# Nanobody mutants against TusB

The target is sulfurtransferase complex subunit TusB from Pseudomonas.

Target sequence: MTTLHLFSRSPLLDAGALDGLSWVRGEDTVLLTGAAVEALRPGSVAAERLAQLPAEATLYALAEDVQARRLQAERTVTLIDYPTFVDLSVSCAKVISWT

Starting nanobody, numbered sequentially rather than by an antibody scheme: QVQLVESGGGLVQAGGSLRLSCAASGFTPGVDIMAWFRRAPGKEREFVAAIFWNSGKTYYTDSVKGRFTISRDHAKNTVSLQMNSLRPEDTAVYYCARLESEEGENYYEMPWYWGQGTRVTVSA

The predicted pose of the binder on its target:
Amino acid sequence: MTTLHLFSRSPLLDAGALDGLSWVRGEDTVLLTGAAVEALRPGSVAAERLAQLPAEATLYALAEDVQARRLQAERTVTLIDYPTFVDLSVSCAKVISWT
Amino acid sequence: QVQLVESGGGLVQAGGSLRLSCAASGFTPGVDIMAWFRRAPGKEREFVAAIFWNSGKTYYTDSVKGRFTISRDHAKNTVSLQMNSLRPEDTAVYYCARLESEEGENYYEMPWYWGQGTRVTVSA
């Protein structure tokens, strides 16, 4: 049983934006949406927190949001589109949005 | 109690059109996404189209872009799927689905709700 964890707030503007990461379990999926994709900036504190996710966890980011900010995501993050997001949200046991 | 009721399915010749409708009842405020999925005989369920309830932003799987249009009616709490230029490959049971957000504190669960489906058959 896996949980999809959605993040949408910028860790650059809100130090608590990624606090929900502490609830991610090994098989869970993390999806960065909206301003939360700022966590992908290399060398940032947020990027270091993402690197500490369980090895079994999957990290996605919405391609649209990454492209809008001209971010260059590392190869350890998979970019997905909205149709894929919808499929993930259906296939996971639950979806949690961290506001 | 939450209910999603699909209608508008049927038999149509290739090149034809159908309009599916989905009426939602029993839902609380906070609808985030309404969507259509389909299951063809012998295949897994696949995403077709989605609309964000508040913004109206829409998304489609590649195989239906330009042929299908999803739309919403806030007053009637309904979502529709206009299907044009239908092909035999579009034959499937079509399901209405709703991802509902519940208002909460620091986080909230977003459960999916499903209709029972409406059959669409496209003959050659």
């Amino acid at each position: 049983m896996t949980t999809l964890h959605l993040f949408s707030r910028s860790p650059l503007l809100d130090a608590g934006a990624l606090d929900g990461l502490s609830w991610v379990r090994g098989e869970d999926t993390v999806l960065l949406t909206g301003a939360a994709v700022e966590a992908l900036r290399p060398g940032s504190v947020a990027a270091e927190r993402l690197a500490q996710l369980p090895a079994e966890a999957t990290l996605y980011a919405l391609a649209e949001d990454v492209q809008a900010r001209r971010l260059q995501a590392e190869r350890t993050v998979t970019l997905i589109d909205y149709p894929t997001f919808v499929d993930l949200s259906v296939s996971c046991a639950k979806v949690i949005s961290w506001t | 109690q939450v209910q999603l009721v699909e209608s508008g399915g049927g038999l149509v010749q290739a090149g034809g059109s159908l309009r599916l409708s989905c009426a939602a009842s029993g839902f609380t405020p906070g609808v985030d996404i309404m969507a259509w999925f389909r299951r063809a005989p012998g295949k897994e369920r696949e995403f077709v189209a989605a609309i964000f309830w508040n913004s109206g932003k829409t998304y489609y799987t590649d195989s239906v872009k330009g042929r299908f249009t999803i739309s919403r009616d806030h007053a009637k709490n309904t979502v529709s799927l206009q299907m044009n230029s239908l092909r035999p490959e579009d034959t499937a049971v079509y399901y209405c689905a709703r991802l509902e957000s519940e208002e909460g504190e620091n986080y909230y669960e977003m459960p999916w709700y499903w209709g029972q489906g409406t059959r669409v058959t496209v003959s050659a």

All structures and outcomes here come from computation, not from experiment.

## Y59I and Y108L

Q: Does changing the binder's Y to I at position 59 and Y to L at position 108 strengthen predicted binding?

A: Yes, stronger binding is predicted, and both mutations are kept. In CDR2, I59 lies against target Y82 and P83 as the tyrosine did, and binder K57 now also reaches Y82. In CDR3, L108 retains the backbone hydrogen bond with target S97 and contact with T99, but stops packing against S97. This mutant cannot show which mutation helps.

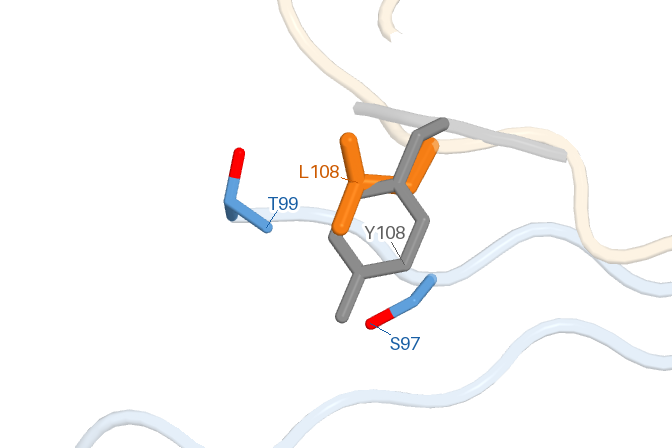
Y to L at position 108 beside target S97 and T99, with the old side chain gray, the new one orange and target residues blue. Only one of the repeated predictions is pictured each time, with dashes for its possible hydrogen bonds; the description keeps to bonds found in a majority of the models.

## K57L and Y107V

Q: Is K to L at position 57 with Y to V at position 107 worth synthesizing?

A: No, it is predicted to bind far worse, and no reliable pose emerges. Binder K57 had formed a salt bridge with target E64, while binder Y107 covered target I96 and W98. Losing the charge, the broad ring or both could be responsible.

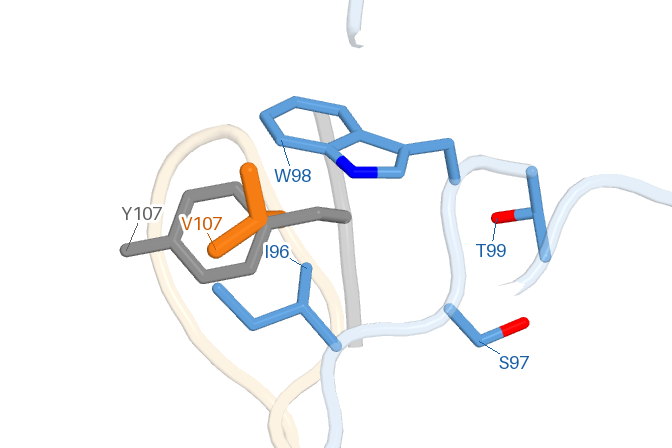
Y to V at position 107, with target I96, S97, W98 and T99.

## I59Y

Q: Is I to Y at position 59 expected to bind worse than the best design so far?

A: Yes, predicted binding is worse, so I59 stays. The restored tyrosine touches the same target residues, Y82 and P83, but binder K57 loses contact with Y82. With these neighbours, the smaller isoleucine may leave the lysine more room.

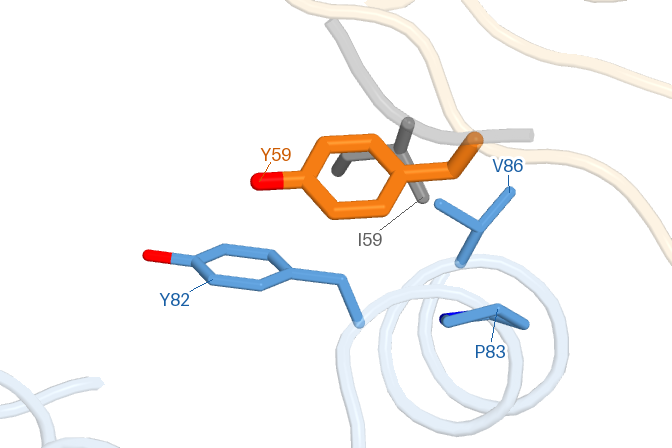
I to Y at position 59, with target Y82, P83 and V86.

## K57Y and M110V

Q: Do K to Y at position 57 and M to V at position 110 strengthen modelled binding?

A: No, modelled binding weakens greatly, and the binder's placement becomes uncertain. Tyrosine cannot replace the salt bridge to target E64. Valine is shorter and more branched than binder M110, which had rested on target V95 and S97. Either change could do the damage.

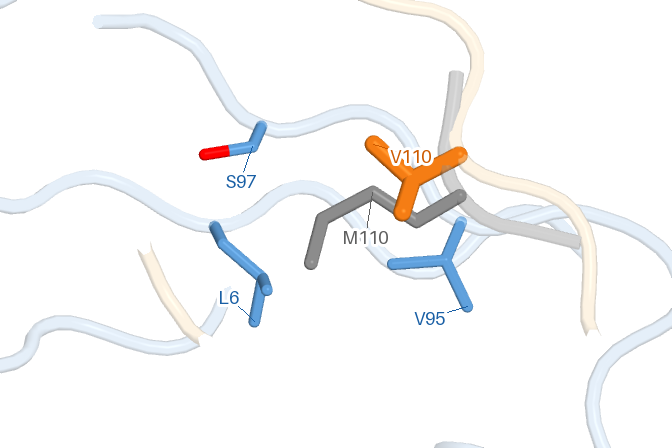
M to V at position 110, with target L6, V95 and S97.

## W112I

Q: Is W to I at position 112 worth making?

A: No, it is expected to bind far worse, with no dependable pose. Binder W112 had nestled against target V86, S89 and V90 and hydrogen-bonded to S89. Isoleucine is hydrophobic but lacks the large ring and its hydrogen-bond donor, so greasiness alone seems insufficient.

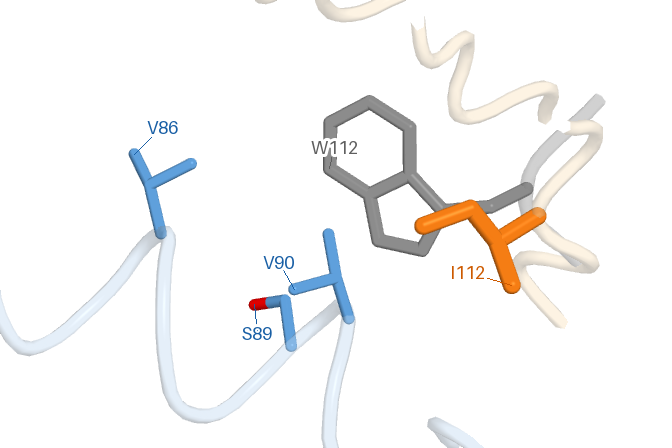
W to I at position 112, with target V86, S89 and V90.

## I33L, F52I and I59Y

Q: Will I to L at position 33, F to I at position 52 and I to Y at position 59 worsen predicted binding?

A: No, predicted binding improves, and all three carry forward. In CDR1, I33 only grazed target F85, whereas L33 meets target Y82. Binder I52 preserves contact with Y82, though binder K57 loses it. Binder Y59 now lies against target E64 and Y82 and hydrogen-bonds to E64. Since this tyrosine was unfavorable alone, its value may depend on its neighbours, but the credit belongs to the combination.

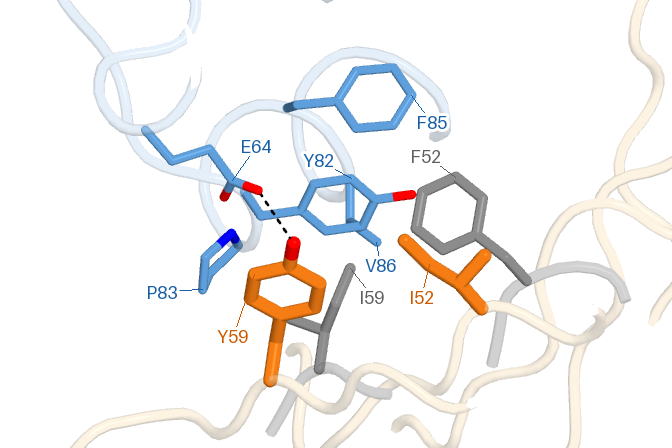
I to Y at position 59 and F to I at position 52, with target E64, Y82, P83, F85 and V86.

## L108Y and M110L

Q: Do L to Y at position 108 and M to L at position 110 bring stronger computed binding?

A: No, computed binding weakens. Binder Y108 keeps the backbone bond to target S97, and binder L110 the one to target V95. Their packing partners are unchanged, and binder E109 gains contact with target K94, so the contacts do not explain the decline.

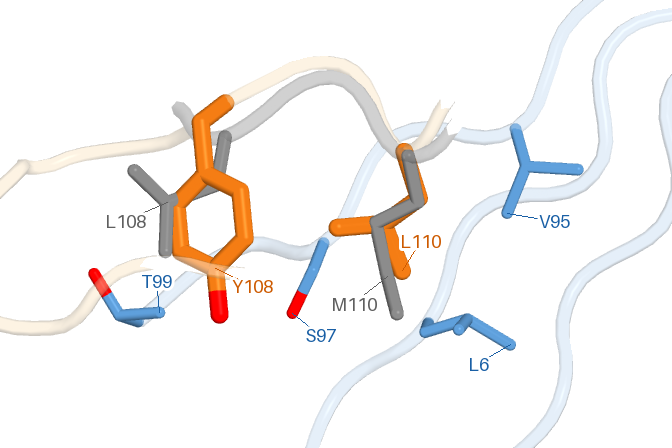
M to L at position 110 and L to Y at position 108, with target L6, V95, S97 and T99.

## M110L

Q: Is M to L at position 110 worth synthesizing by itself?

A: No, it is predicted to bind worse, so M110 stays. Like methionine, leucine touches target V95 and S97 and bonds to the V95 backbone. Its branched shape may fit this version of the loop less well, though no lost contact shows that.

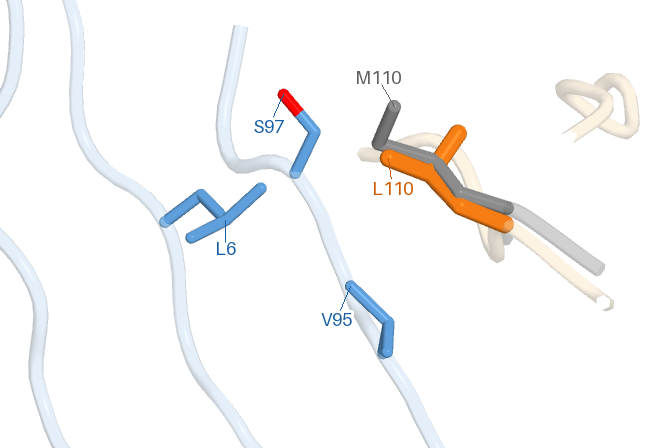
M to L at position 110, with target L6, V95 and S97.

## Y107F, L108E and W112K

Q: Are Y to F at position 107, L to E at position 108 and W to K at position 112 expected to hurt binding?

A: Yes, predicted binding is far worse, and the complex cannot be modelled with confidence. Phenylalanine preserves a ring, but charges replace the leucine beside target T99 and the tryptophan on target V86 and V90. The earlier isoleucine mutant makes the loss of binder W112 a likely cause, although it is not isolated here.

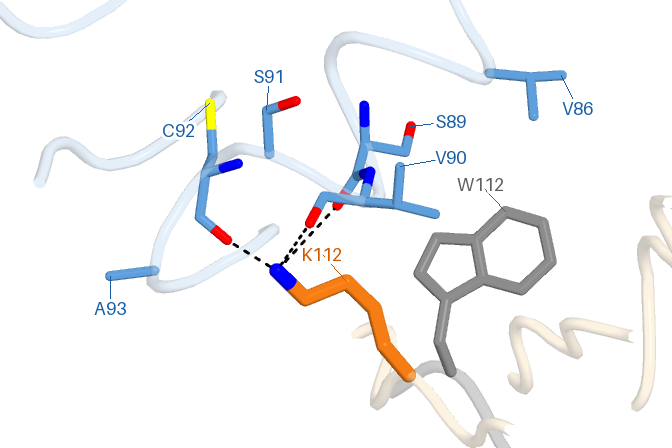
W to K at position 112, with target residues including V86, S89 and V90.

## E102G and W112K

Q: Do E to G at position 102 and W to K at position 112 tighten predicted binding?

A: No, predicted binding falls sharply, leaving no trustworthy pose. Binder E102 had no consistent contact with the target, so suspicion again falls on lysine, a poor match for target V86 and V90. Glycine might also loosen the loop.

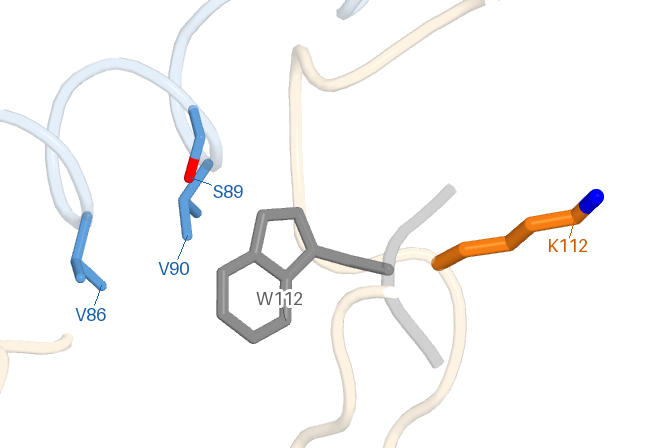
W to K at position 112, overlaid on the earlier design's pose, with target V86, S89 and V90.

## L108Y

Q: Is L to Y at position 108 worth making alone?

A: Probably not; computed binding looks unchanged, and L108 stays. Both residues touch target T99 and form a backbone hydrogen bond with target S97. That bond uses no side-chain atoms, which may explain the tolerance.

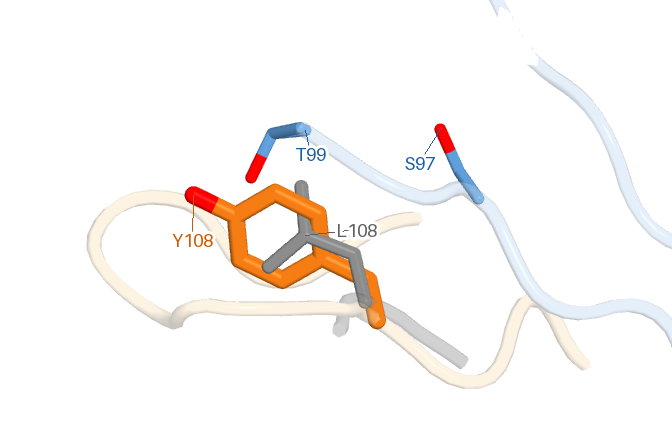
L to Y at position 108, with target S97 and T99.

## P111T

Q: Is P to T at position 111 predicted to bind the target worse?

A: No, it is predicted to bind better and becomes the best design so far. Neither residue makes steady contact with the target, but the neighbours shift. Binder E109 gains packing against target K94 and I96, binder M110 leaves target S97, and binder W112 loses its bond to the backbone of target S89. Removing proline's backbone constraint may let CDR3 settle differently, though these mixed changes do not clearly explain the gain.

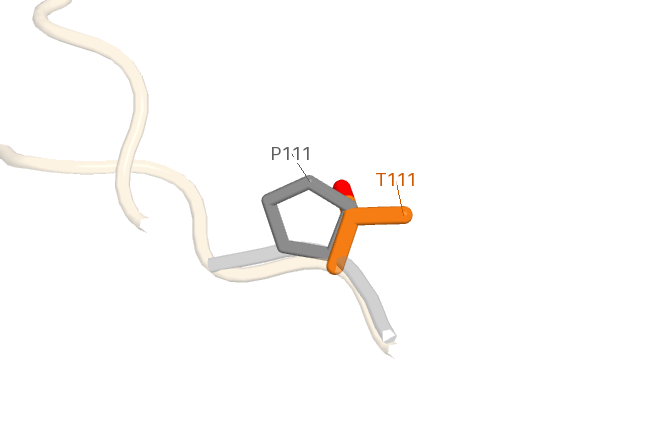
P to T at position 111, with no target residue near enough to draw.

## E109R

Q: Does E to R at position 109 bring about stronger modelled binding?

A: No; modelled binding roughly matches the best design so far, which keeps E109. Arginine still lies along target K94 and I96, despite placing a positive charge near that lysine, while binder Y59 loses contact with target P83. Charge seems to matter little here.

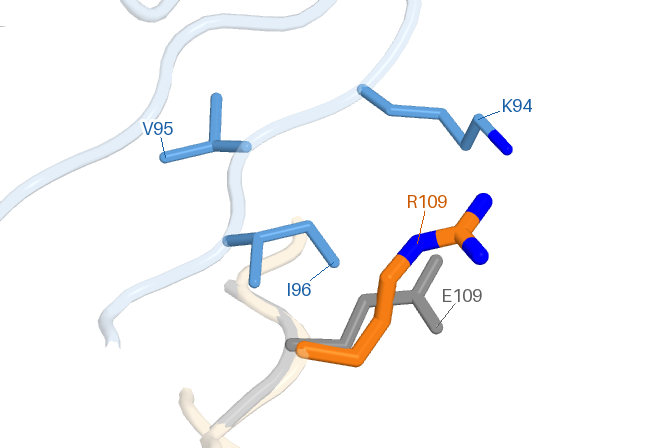
E to R at position 109, with target K94, V95 and I96.

## E109K

Q: Is E to K at position 109 worth synthesizing?

A: Probably not; predicted binding is about the same, and the mutation is dropped. Lysine touches target I96 but no longer K94. This further charge reversal suggests that attraction to K94 contributes little in this design.

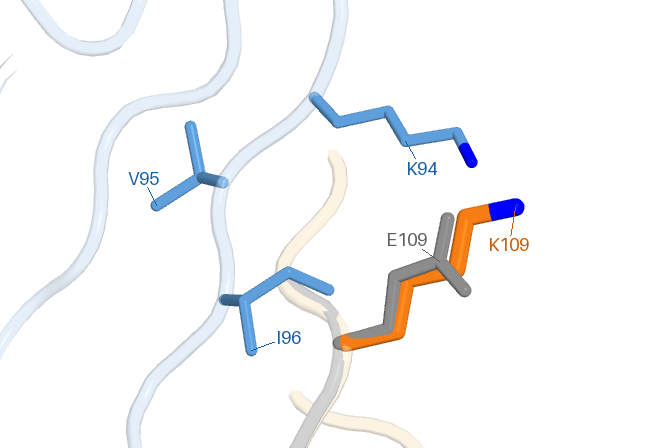
E to K at position 109, with target K94, V95 and I96.

## W112L

Q: Is W to L at position 112 expected to weaken binding?

A: Yes, predicted binding is far weaker, with no convincing placement on the target. Leucine cannot reproduce the tryptophan's hydrogen bond to target S89 and offers less surface to V86 and V90. As with isoleucine and lysine, the missing ring is the likely problem.

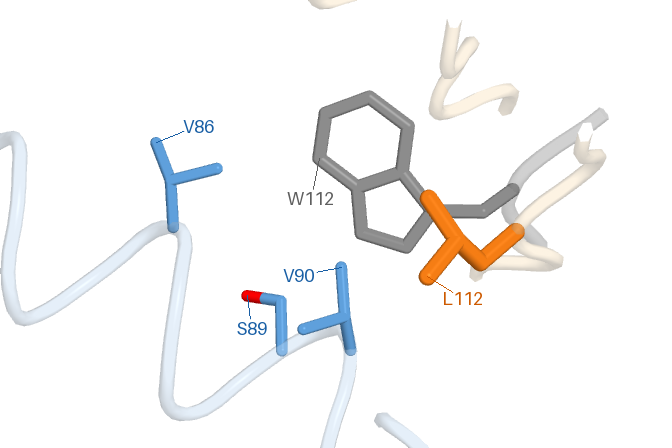
W to L at position 112, with target V86, S89 and V90.

## M110F

Q: Does M to F at position 110 strengthen computed binding?

A: No; computed binding is about level, so methionine remains. Phenylalanine keeps the contacts with target L6 and V95 and the backbone bond to V95, and also reaches target S97. The site apparently has room for a ring without rewarding it.

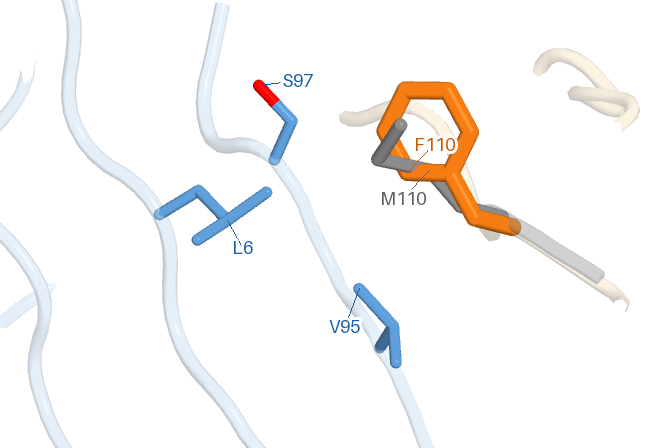
M to F at position 110, with target L6, V95 and S97.

## N106L

Q: Is N to L at position 106 worth making?

A: Probably not; modelled binding looks unchanged, and N106 stays. Asparagine only brushes target W98 and T99, and leucine only W98, so the added hydrophobic surface probably goes unused. Binder Y59 loses touch with target P83, and binder E109 with target I96, at no evident cost.

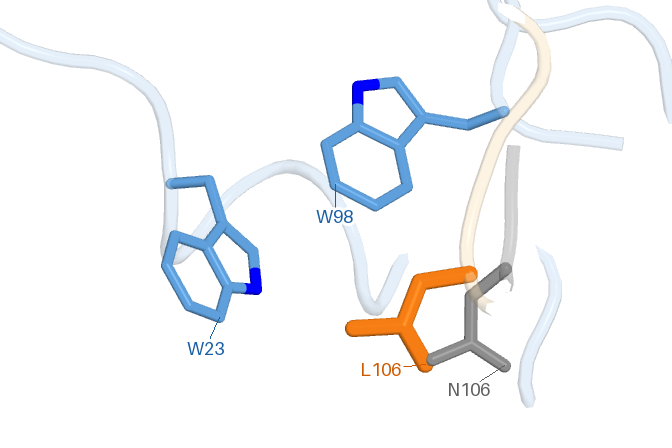
N to L at position 106, with target W23 and W98.

## M110L alongside T111

Q: With binder T111 in place, is M to L at position 110 predicted to bind worse?

A: No, it is predicted to bind better, and it is kept. Leucine retains the packing and backbone bond with target V95 but gives up target L6. Binder I52 also loses target Y82, and binder Y59 loses target P83, so the contacts do not account for the gain. The same mutation was unfavorable beside P111, which suggests that threonine lets the loop accommodate leucine.

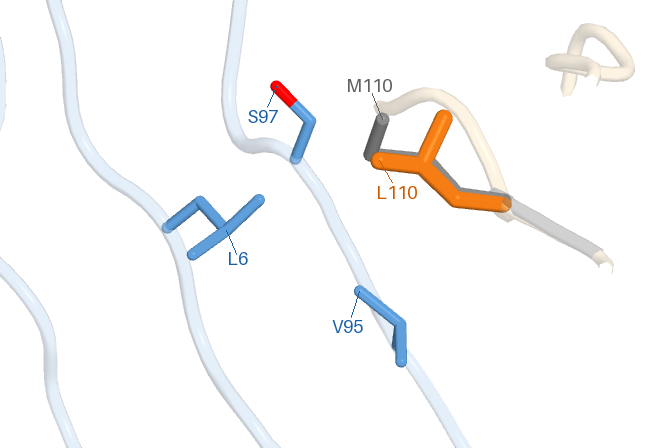
M to L at position 110, with target L6, V95 and S97.

## The resulting design

The best design overall is predicted to bind far better than the start, with a confidently modelled interface. It carries I to L at position 33, F to I at position 52, Y to L at position 108, M to L at position 110 and P to T at position 111. Position 59 is tyrosine again.

Final sequence: QVQLVESGGGLVQAGGSLRLSCAASGFTPGVDLMAWFRRAPGKEREFVAAIIWNSGKTYYTDSVKGRFTISRDHAKNTVSLQMNSLRPEDTAVYYCARLESEEGENYLELTWYWGQGTRVTVSA

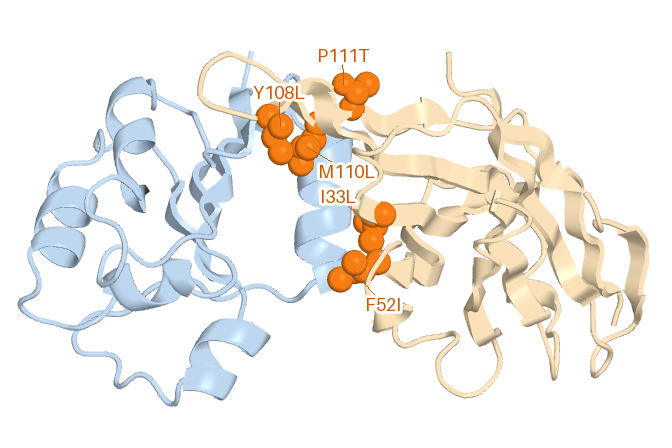
The whole final complex, with the target pale blue, the binder pale orange and side chains that differ from the start as orange spheres.

## What TusB wants from a binder

The predictions most clearly favor tryptophan at binder position 112, covering target V86 and V90 and hydrogen-bonding to S89. Framework residues F37, F47 and W114, which are never varied, add aromatic contacts along the same target helix.

Along the target strand, the models favor backbone pairing from binder positions 108 and 110 to target S97 and V95. Leucine or tyrosine serves at 108. At 110, leucine beats methionine beside T111 but trails it beside P111. Binder Y107 supplies a ring against target I96 and W98, while position 109 accepts either charge and 106 tolerates leucine.

Around target Y82 and E64, the favored combination is binder L33, I52 and Y59, with K57 providing the salt bridge.

The predictions argue against replacing W112 and, less conclusively, against losing the charge at 57 or the ring at 107, which change only alongside other mutations. They also favor retesting a mutation once its neighbours change, as positions 59 and 110 illustrate.